# Fitting a minibinder to a DUF2218 protein

A lone phenylalanine sits among arginines and histidines on a largely helical face of the target, a DUF2218 domain-containing protein from Actinomycetes. A 92-residue minibinder meets this face with its first helix, fourth helix and C-terminal tail.

Target: MTIRSQAKVGTDKPSRYAKQLSSHLGRKCEVSEEPEGIRITLPADRGAGSCLLVSEPDALALRAEAENAEVLDRVQDVIGRHLERFGQRDELTVDWTND

Starting binder: SSEEALRSAYGYLGALNEFLEDGGDVKELAEILREIVKFMSKYFGGQEASPEVKEYLMKLASMAYSIEDELSEEDAKEIKELVQKIQDYLPL

Computed backbone of the complex, before any changes:
Amino acid sequence: MTIRSQAKVGTDKPSRYAKQLSSHLGRKCEVSEEPEGIRITLPADRGAGSCLLVSEPDALALRAEAENAEVLDRVQDVIGRHLERFGQRDELTVDWTND
Amino acid sequence: SSEEALRSAYGYLGALNEFLEDGGDVKELAEILREIVKFMSKYFGGQEASPEVKEYLMKLASMAYSIEDELSEEDAKEIKELVQKIQDYLPL
């Protein structure tokens, strides 16, 4: 059973942040390209939840999915923290909405 | 605190990324790199950090303090590589 969460982060630099996030997290996570964007998958020992990063004209859309709430929370925490940290100067905030 | 140092370091990593993509005054780059070294050293200094990350930080500091006129393509590549190696030691 797959559960999902979404966030839309306003920015005029969505692809730049997607690249920075995937480059950094790719050291410990799996990074794969999909037609809509870049997918970051947490290591298997962390539950292998994932987040798809989709560059939109004025936002970076984040689409998280996991097998359960604990893994989904972990995906939200890892992706959200890193994006907010890298985007501090642009005051990026990540507000998740669970499906 | 260690968490505050880490948060500051990530902010300057963001600034570094913008500089490397947009370009700018080399004096600003040197300042960004010195701040990265400062906060990363503070973070790792509160831990049992490996000799490798300490060596990378020393090399990055040396480059940051020797930047004067322009940034060569080779120096930019080395800075990117050092920063990436240091980031490998940060927690997920």

Every structure and binding outcome here is a computational prediction, not a measurement. Each design is built from the best so far, called the reference, and compared with it.

## The fourth helix and tail

Could Gln87Glu boost the binder's affinity for the target?

Yes, it is predicted to boost binding greatly. On the fourth helix, Glu87 keeps the glutamine's hydrogen bond and packing with target His24 and now also rests against target Arg27. Elsewhere, binder Asn17 gains a hydrogen bond to target Gln20. A negative charge plausibly suits this basic neighborhood. This design becomes the reference.

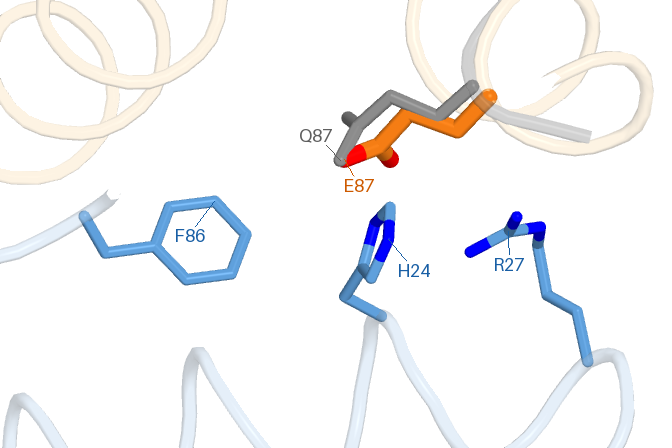
Gln87Glu, with the old side chain gray, the new one orange, and target His24, Arg27 and Phe86 blue. Dashes in these pictures mark polar contacts in a single prediction; the text counts only contacts that most of the models share.

Is Ala15Asp/Leu92Tyr a gain, a loss or a wash?

A large predicted loss. On the first helix, Asp15 replaces alanine's packing against target Arg89 with salt bridges to Arg16 and Arg89. At the tail's tip, Leu92 lies against target Lys28, Pro43, Arg46 and Val78; tyrosine keeps only Lys28, adding Cys29 and a backbone hydrogen bond with Arg81. Binder Tyr10 also loses its hydrogen bond to target His24 and contact with His82. Either mutation could be responsible, and neither is kept.

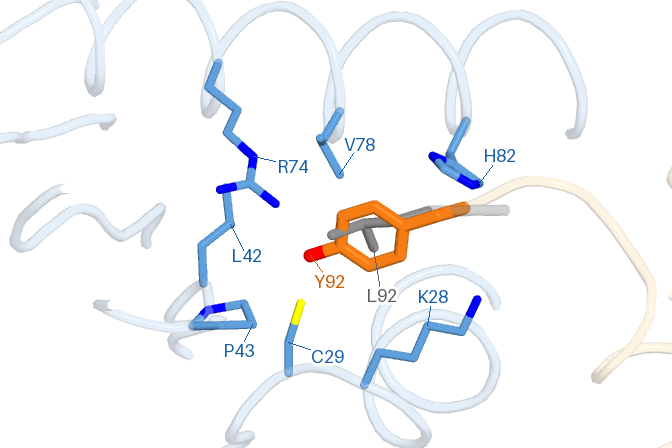
Leu92Tyr among target residues including Lys28, Cys29, Pro43 and Val78.

## The charged rim and the helix behind it

Does the Glu21Asp/Asp88Asn design bind more tightly than the reference?

No, predicted binding is essentially unchanged. Shortening first-helix Glu21 moves its salt bridge from target Lys19 to Arg16. Neutralizing fourth-helix Asp88 removes its salt bridge with target Arg27, leaving only a glancing contact. New interactions, including a salt bridge from binder Glu18 to target Arg16, may compensate. The reference stands.

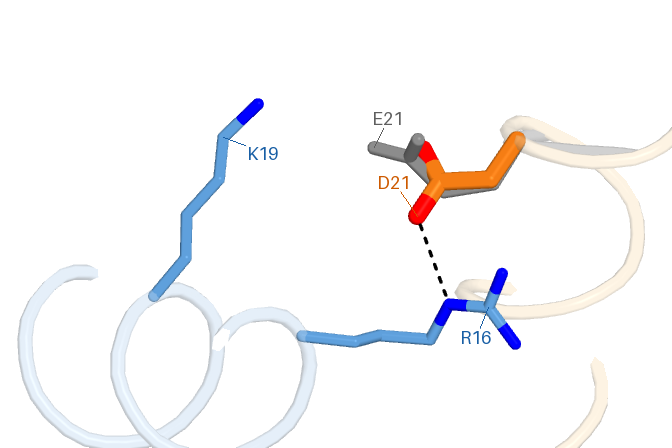
Glu21Asp beside target Arg16 and Lys19.

Would Phe39Asn make this binder worse or better?

Better, according to the prediction. Neither side chain at this second-helix position makes lasting contact with the target, although the backbones of binder Gly11 and target Arg85 gain a hydrogen bond. The effect may be indirect, since local contacts do not explain it. Asn39 is carried forward.

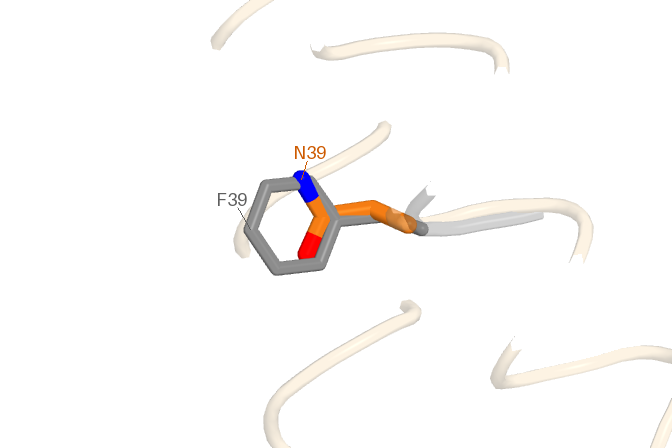
Phe39Asn, with no target residue near enough to draw.

## The tail and first helix

Does Leu92Trp hurt or help binding?

It hurts badly in the model. Leucine nestles against target Lys28 and Val78, whereas the tryptophan design cannot be placed reliably. The bulky ring may not fit, but there are no dependable contacts to confirm that. Leu92 stays.

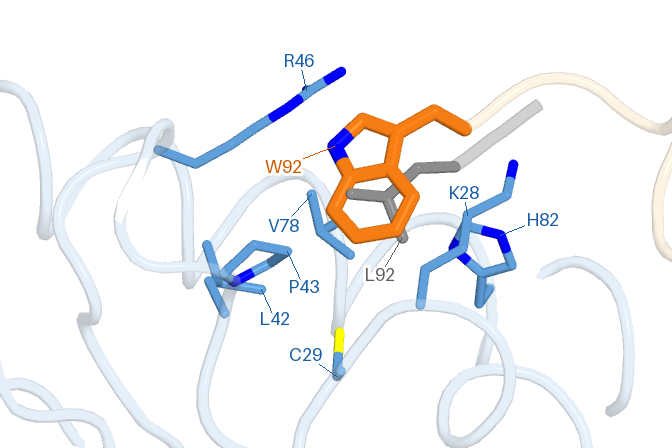
Leu92Trp near target residues including Lys28, Pro43, Arg46 and Val78.

Is Tyr10Val positive, negative or null for affinity?

Strongly negative, most likely. From the first helix, Tyr10 hydrogen-bonds to target His24 and presses against His24, His82, Arg85 and Phe86. Valine retains Arg85 and Phe86 but reaches neither histidine, and backbone hydrogen bonds along the helix disappear. A small hydrophobic group apparently cannot replace the ring and hydroxyl, so Tyr10 remains.

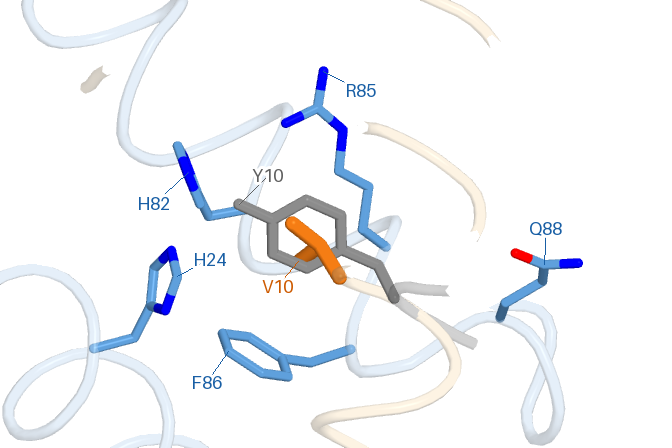
Tyr10Val with target His24, His82, Arg85, Phe86 and Gln88.

Could Asp22Tyr strengthen binding?

No, it is expected to weaken binding sharply. Near the end of the first helix, a salt bridge with target Arg16 gives way to a hydrogen bond and packing. Binder Leu13 also loses its contacts with target Gln20 and Phe86. Charge pairing seems to serve better here than an aromatic ring, and Asp22 stays.

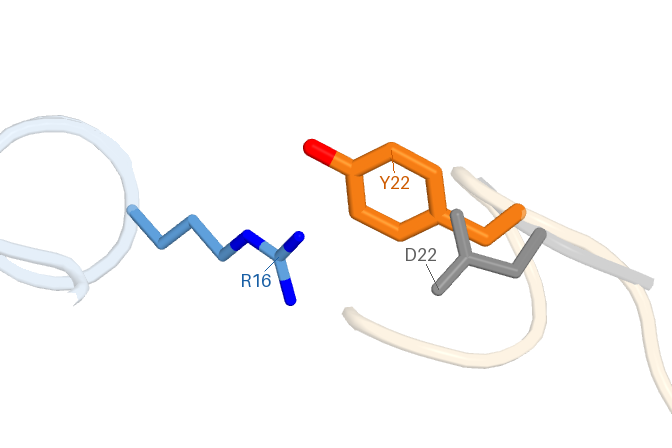
Asp22Tyr beside target Arg16, with the old binder laid onto the new pose.

Gain, loss or wash for Tyr10Arg?

A heavy loss is predicted. Arginine gives up all of tyrosine's contacts and ends up near target Arg81, a like charge. The binder shifts, with its Asp22 and Glu87 now pairing with target Arg89 and Arg85, respectively. Repulsion probably compounds the missing ring, and the mutation is dropped.

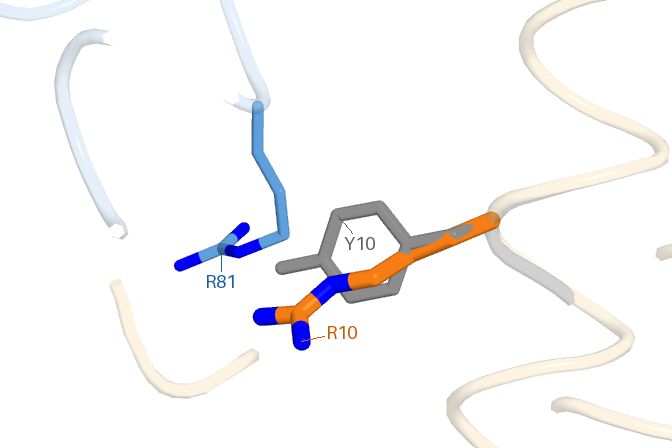
Tyr10Arg near target Arg81, with the old binder superimposed on the new pose.

Does the Asn17Tyr design hold the target more tightly than the reference?

No; modelled binding is much weaker. On the first helix, Asn17 both touches and hydrogen-bonds to target Gln20. Tyrosine keeps only the packing, and binder Leu13 loses its backbone hydrogen bond with that same glutamine. The ring may be too large for this close polar fit. The reference is unchanged.

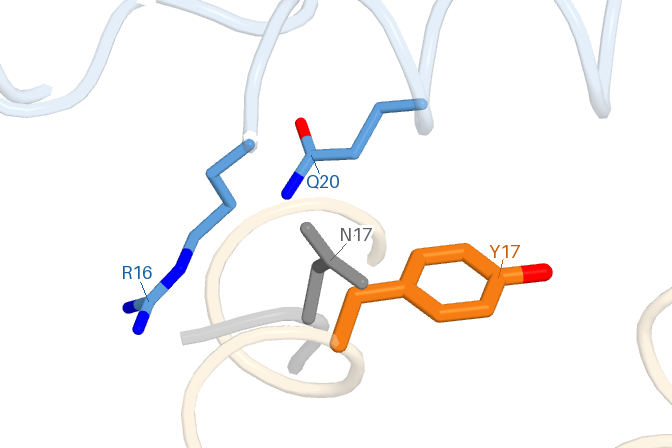
Asn17Tyr beside target Arg16 and Gln20.

Would Asn17Gln leave the binder better or worse off?

Worse, by prediction. Glutamine lies against target Arg16 and Gln20 but lacks asparagine's hydrogen bond to Gln20. Both side chains end in an amide, so the extra methylene probably carries that group out of position. Asn17 is retained.

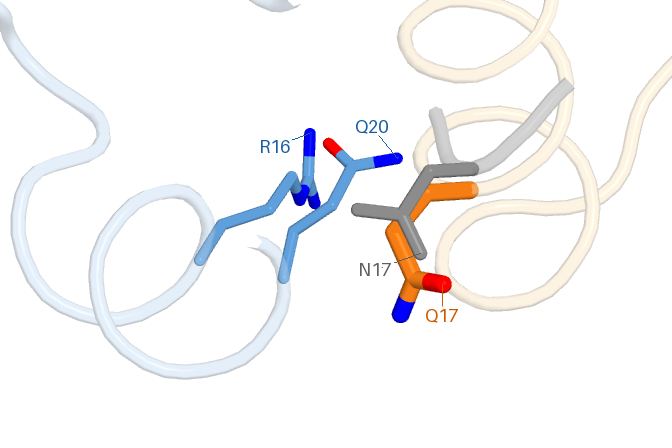
Asn17Gln beside target Arg16 and Gln20.

How does Arg7Lys/Glu18Ala rate for affinity: positive, negative or null?

Positive, most likely. Early in the first helix, Lys7 preserves the backbone hydrogen bond with target Gln88 and adds packing against it. Farther along, Ala18 merely grazes target Arg16, giving up glutamate's salt bridge with target Lys13 but also its proximity to the like-charged Asp90. Binder Glu21 gains a salt bridge with target Arg16. Closer packing or reduced repulsion could explain the gain, and neither mutation is tested alone. Both enter the reference.

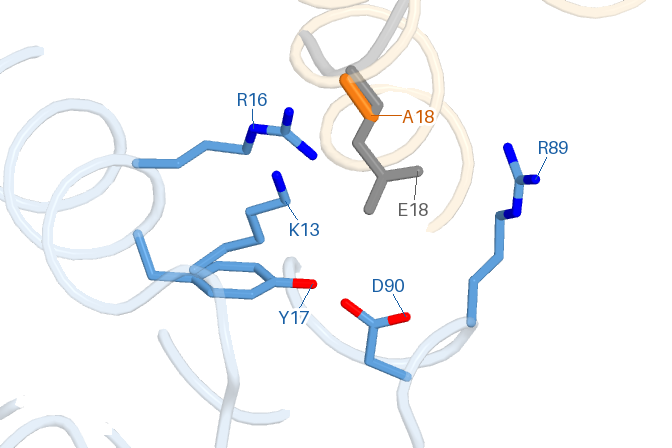
Glu18Ala with target Lys13, Arg16, Tyr17, Arg89 and Asp90.

Does Lys7Tyr help or hurt?

It is predicted to hurt greatly. Tyrosine leans on target Arg85 and Gln88 but loses the backbone hydrogen bond with Gln88 that both lysine and arginine allow. A flexible, basic side chain may seat this end of the helix better than a rigid ring. Lys7 stays.

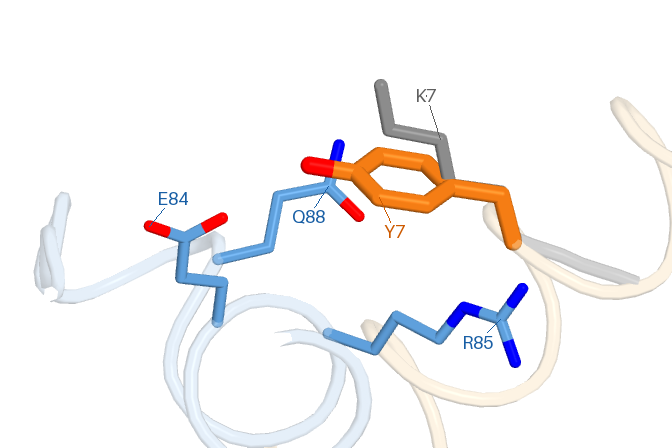
Lys7Tyr with target Glu84, Arg85 and Gln88.

## Around the target's histidines

Could Leu92Gln raise affinity?

No, it likely lowers affinity a great deal. Leucine contacts target Lys28, Pro43 and Val78, while the glutamine design has no trustworthy placement from which to read contacts. Together with the tryptophan result, this suggests that the tail needs a nonpolar side chain of moderate size. Leucine is kept.

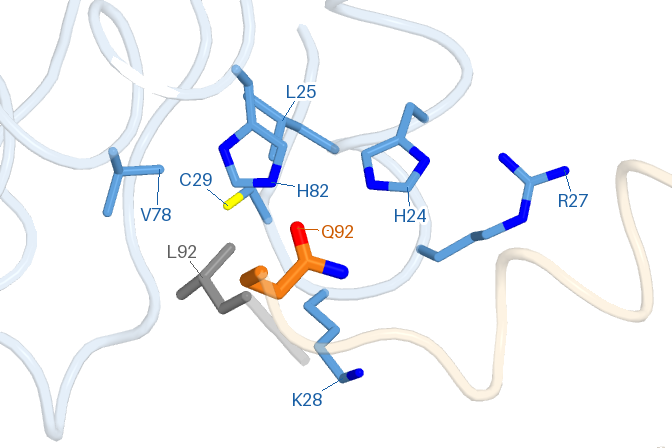
Leu92Gln laid onto the earlier design's pose, near target residues including Leu25, Lys28 and Val78.

Does Tyr10Gln come out as a gain, a loss or a wash?

A large computed loss. In this reference, Tyr10 hydrogen-bonds to both target His24 and His82. Glutamine instead touches target Arg81, and the binder shifts, shedding backbone hydrogen bonds along its first helix. Hydrogen-bonding ability without the ring appears insufficient, and the reference stands.

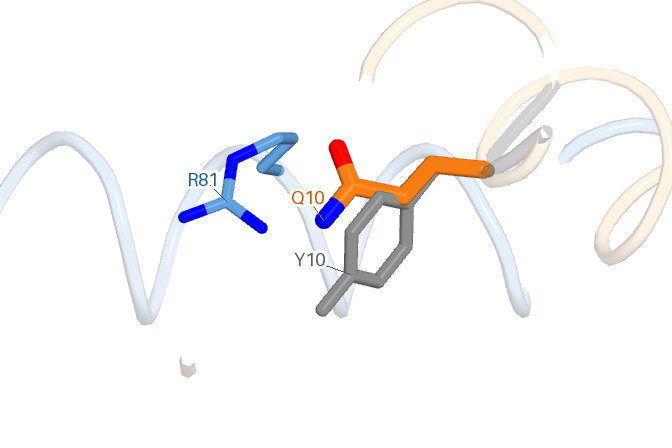
Tyr10Gln near target Arg81, with the old binder laid onto the new pose.

Does the Asp88Trp design bind more tightly than the reference?

No, modelled binding is about the same. Tryptophan keeps the packing against target Arg27 without the salt bridge, while binder Glu87, Leu90 and Pro91 gain backbone hydrogen bonds with that arginine. As the Asn88 design also suggests, this salt bridge seems replaceable. Asp88 remains.

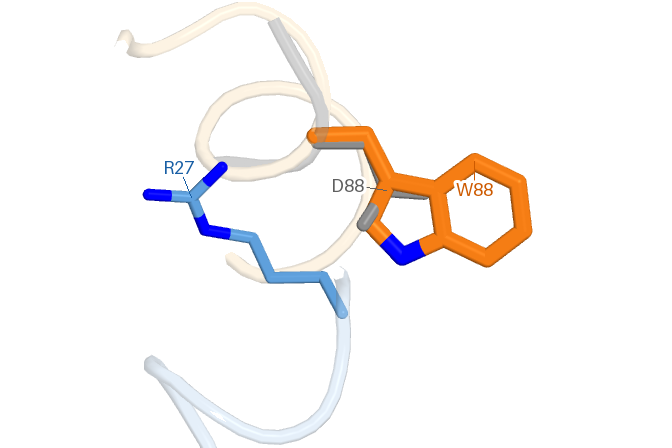
Asp88Trp beside target Arg27.

## Along the first helix

Would Tyr10Asp/Glu21Asp make binding worse or better?

Far worse, the model predicts. Asp10 forms a salt bridge with target Arg85 but abandons His24, His82 and Phe86, and the binder shifts. Asp21 keeps the salt bridge with target Arg16 but not the packing. Earlier designs make the missing tyrosine the likelier cause, though this one cannot separate the mutations. Neither is kept.

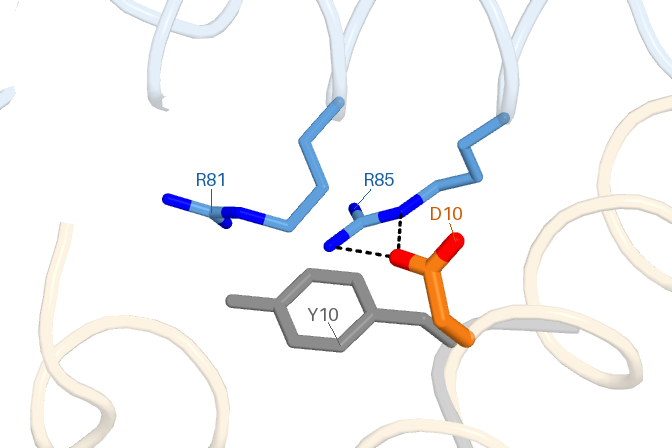
Tyr10Asp near target Arg81 and Arg85, with the old binder superimposed on the new pose.

Is Gly14Met positive, negative or null for affinity?

Negative, most likely. Midway along the first helix, glycine only brushes target Gln20 and Phe86; methionine packs against both, plus target Arg16 and Tyr17. However, binder Lys7 and Leu13 lose their backbone hydrogen bonds with the target, and binder Ala15 leaves target Arg89. The added bulk may prop the helix away from the surface. Gly14 stays.

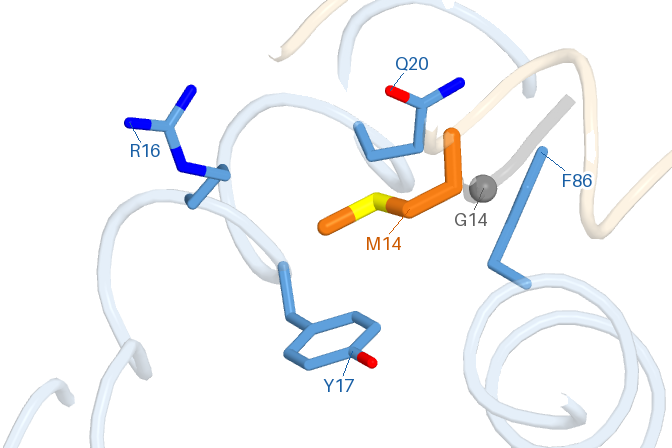
Gly14Met with target Arg16, Tyr17, Gln20 and Phe86.

## The whole interface

The best design carries Arg7Lys/Glu18Ala/Phe39Asn/Gln87Glu. It is predicted to bind far better than the starting binder, and its interface is modelled with confidence.

Final binder: SSEEALKSAYGYLGALNAFLEDGGDVKELAEILREIVKNMSKYFGGQEASPEVKEYLMKLASMAYSIEDELSEEDAKEIKELVQKIEDYLPL

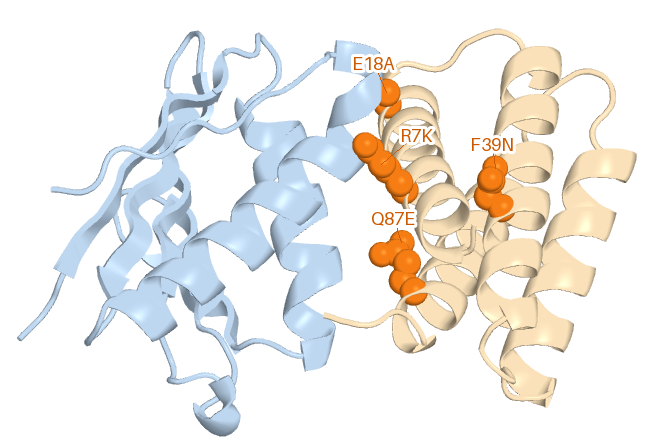
The final complex, with the target pale blue, the binder pale orange and the side chains that differ from the start as orange spheres.

The predictions favor a closely seated first helix anchored by Tyr10, which meets target His24, His82, Arg85 and Phe86. Along that helix, they favor tiny Gly14, the short amide of Asn17 facing target Gln20, and acidic residues at 21 and 22 facing target Arg16. Lys7 and Ala18 are favored as a pair, and Asn39 seems to help from outside the interface. On the fourth helix, they prefer Glu87 beside target His24, while binder position 88 tolerates change. The tail does best with Leu92 against target Lys28, Pro43 and Val78.

The predictions argue against replacing binder Tyr10, enlarging positions 14 or 17, putting tyrosine at 7 or 22, and making position 92 bulky or polar. On this arginine-rich surface, new salt bridges or extra packing do not appear to make up for disturbing the first helix's fit.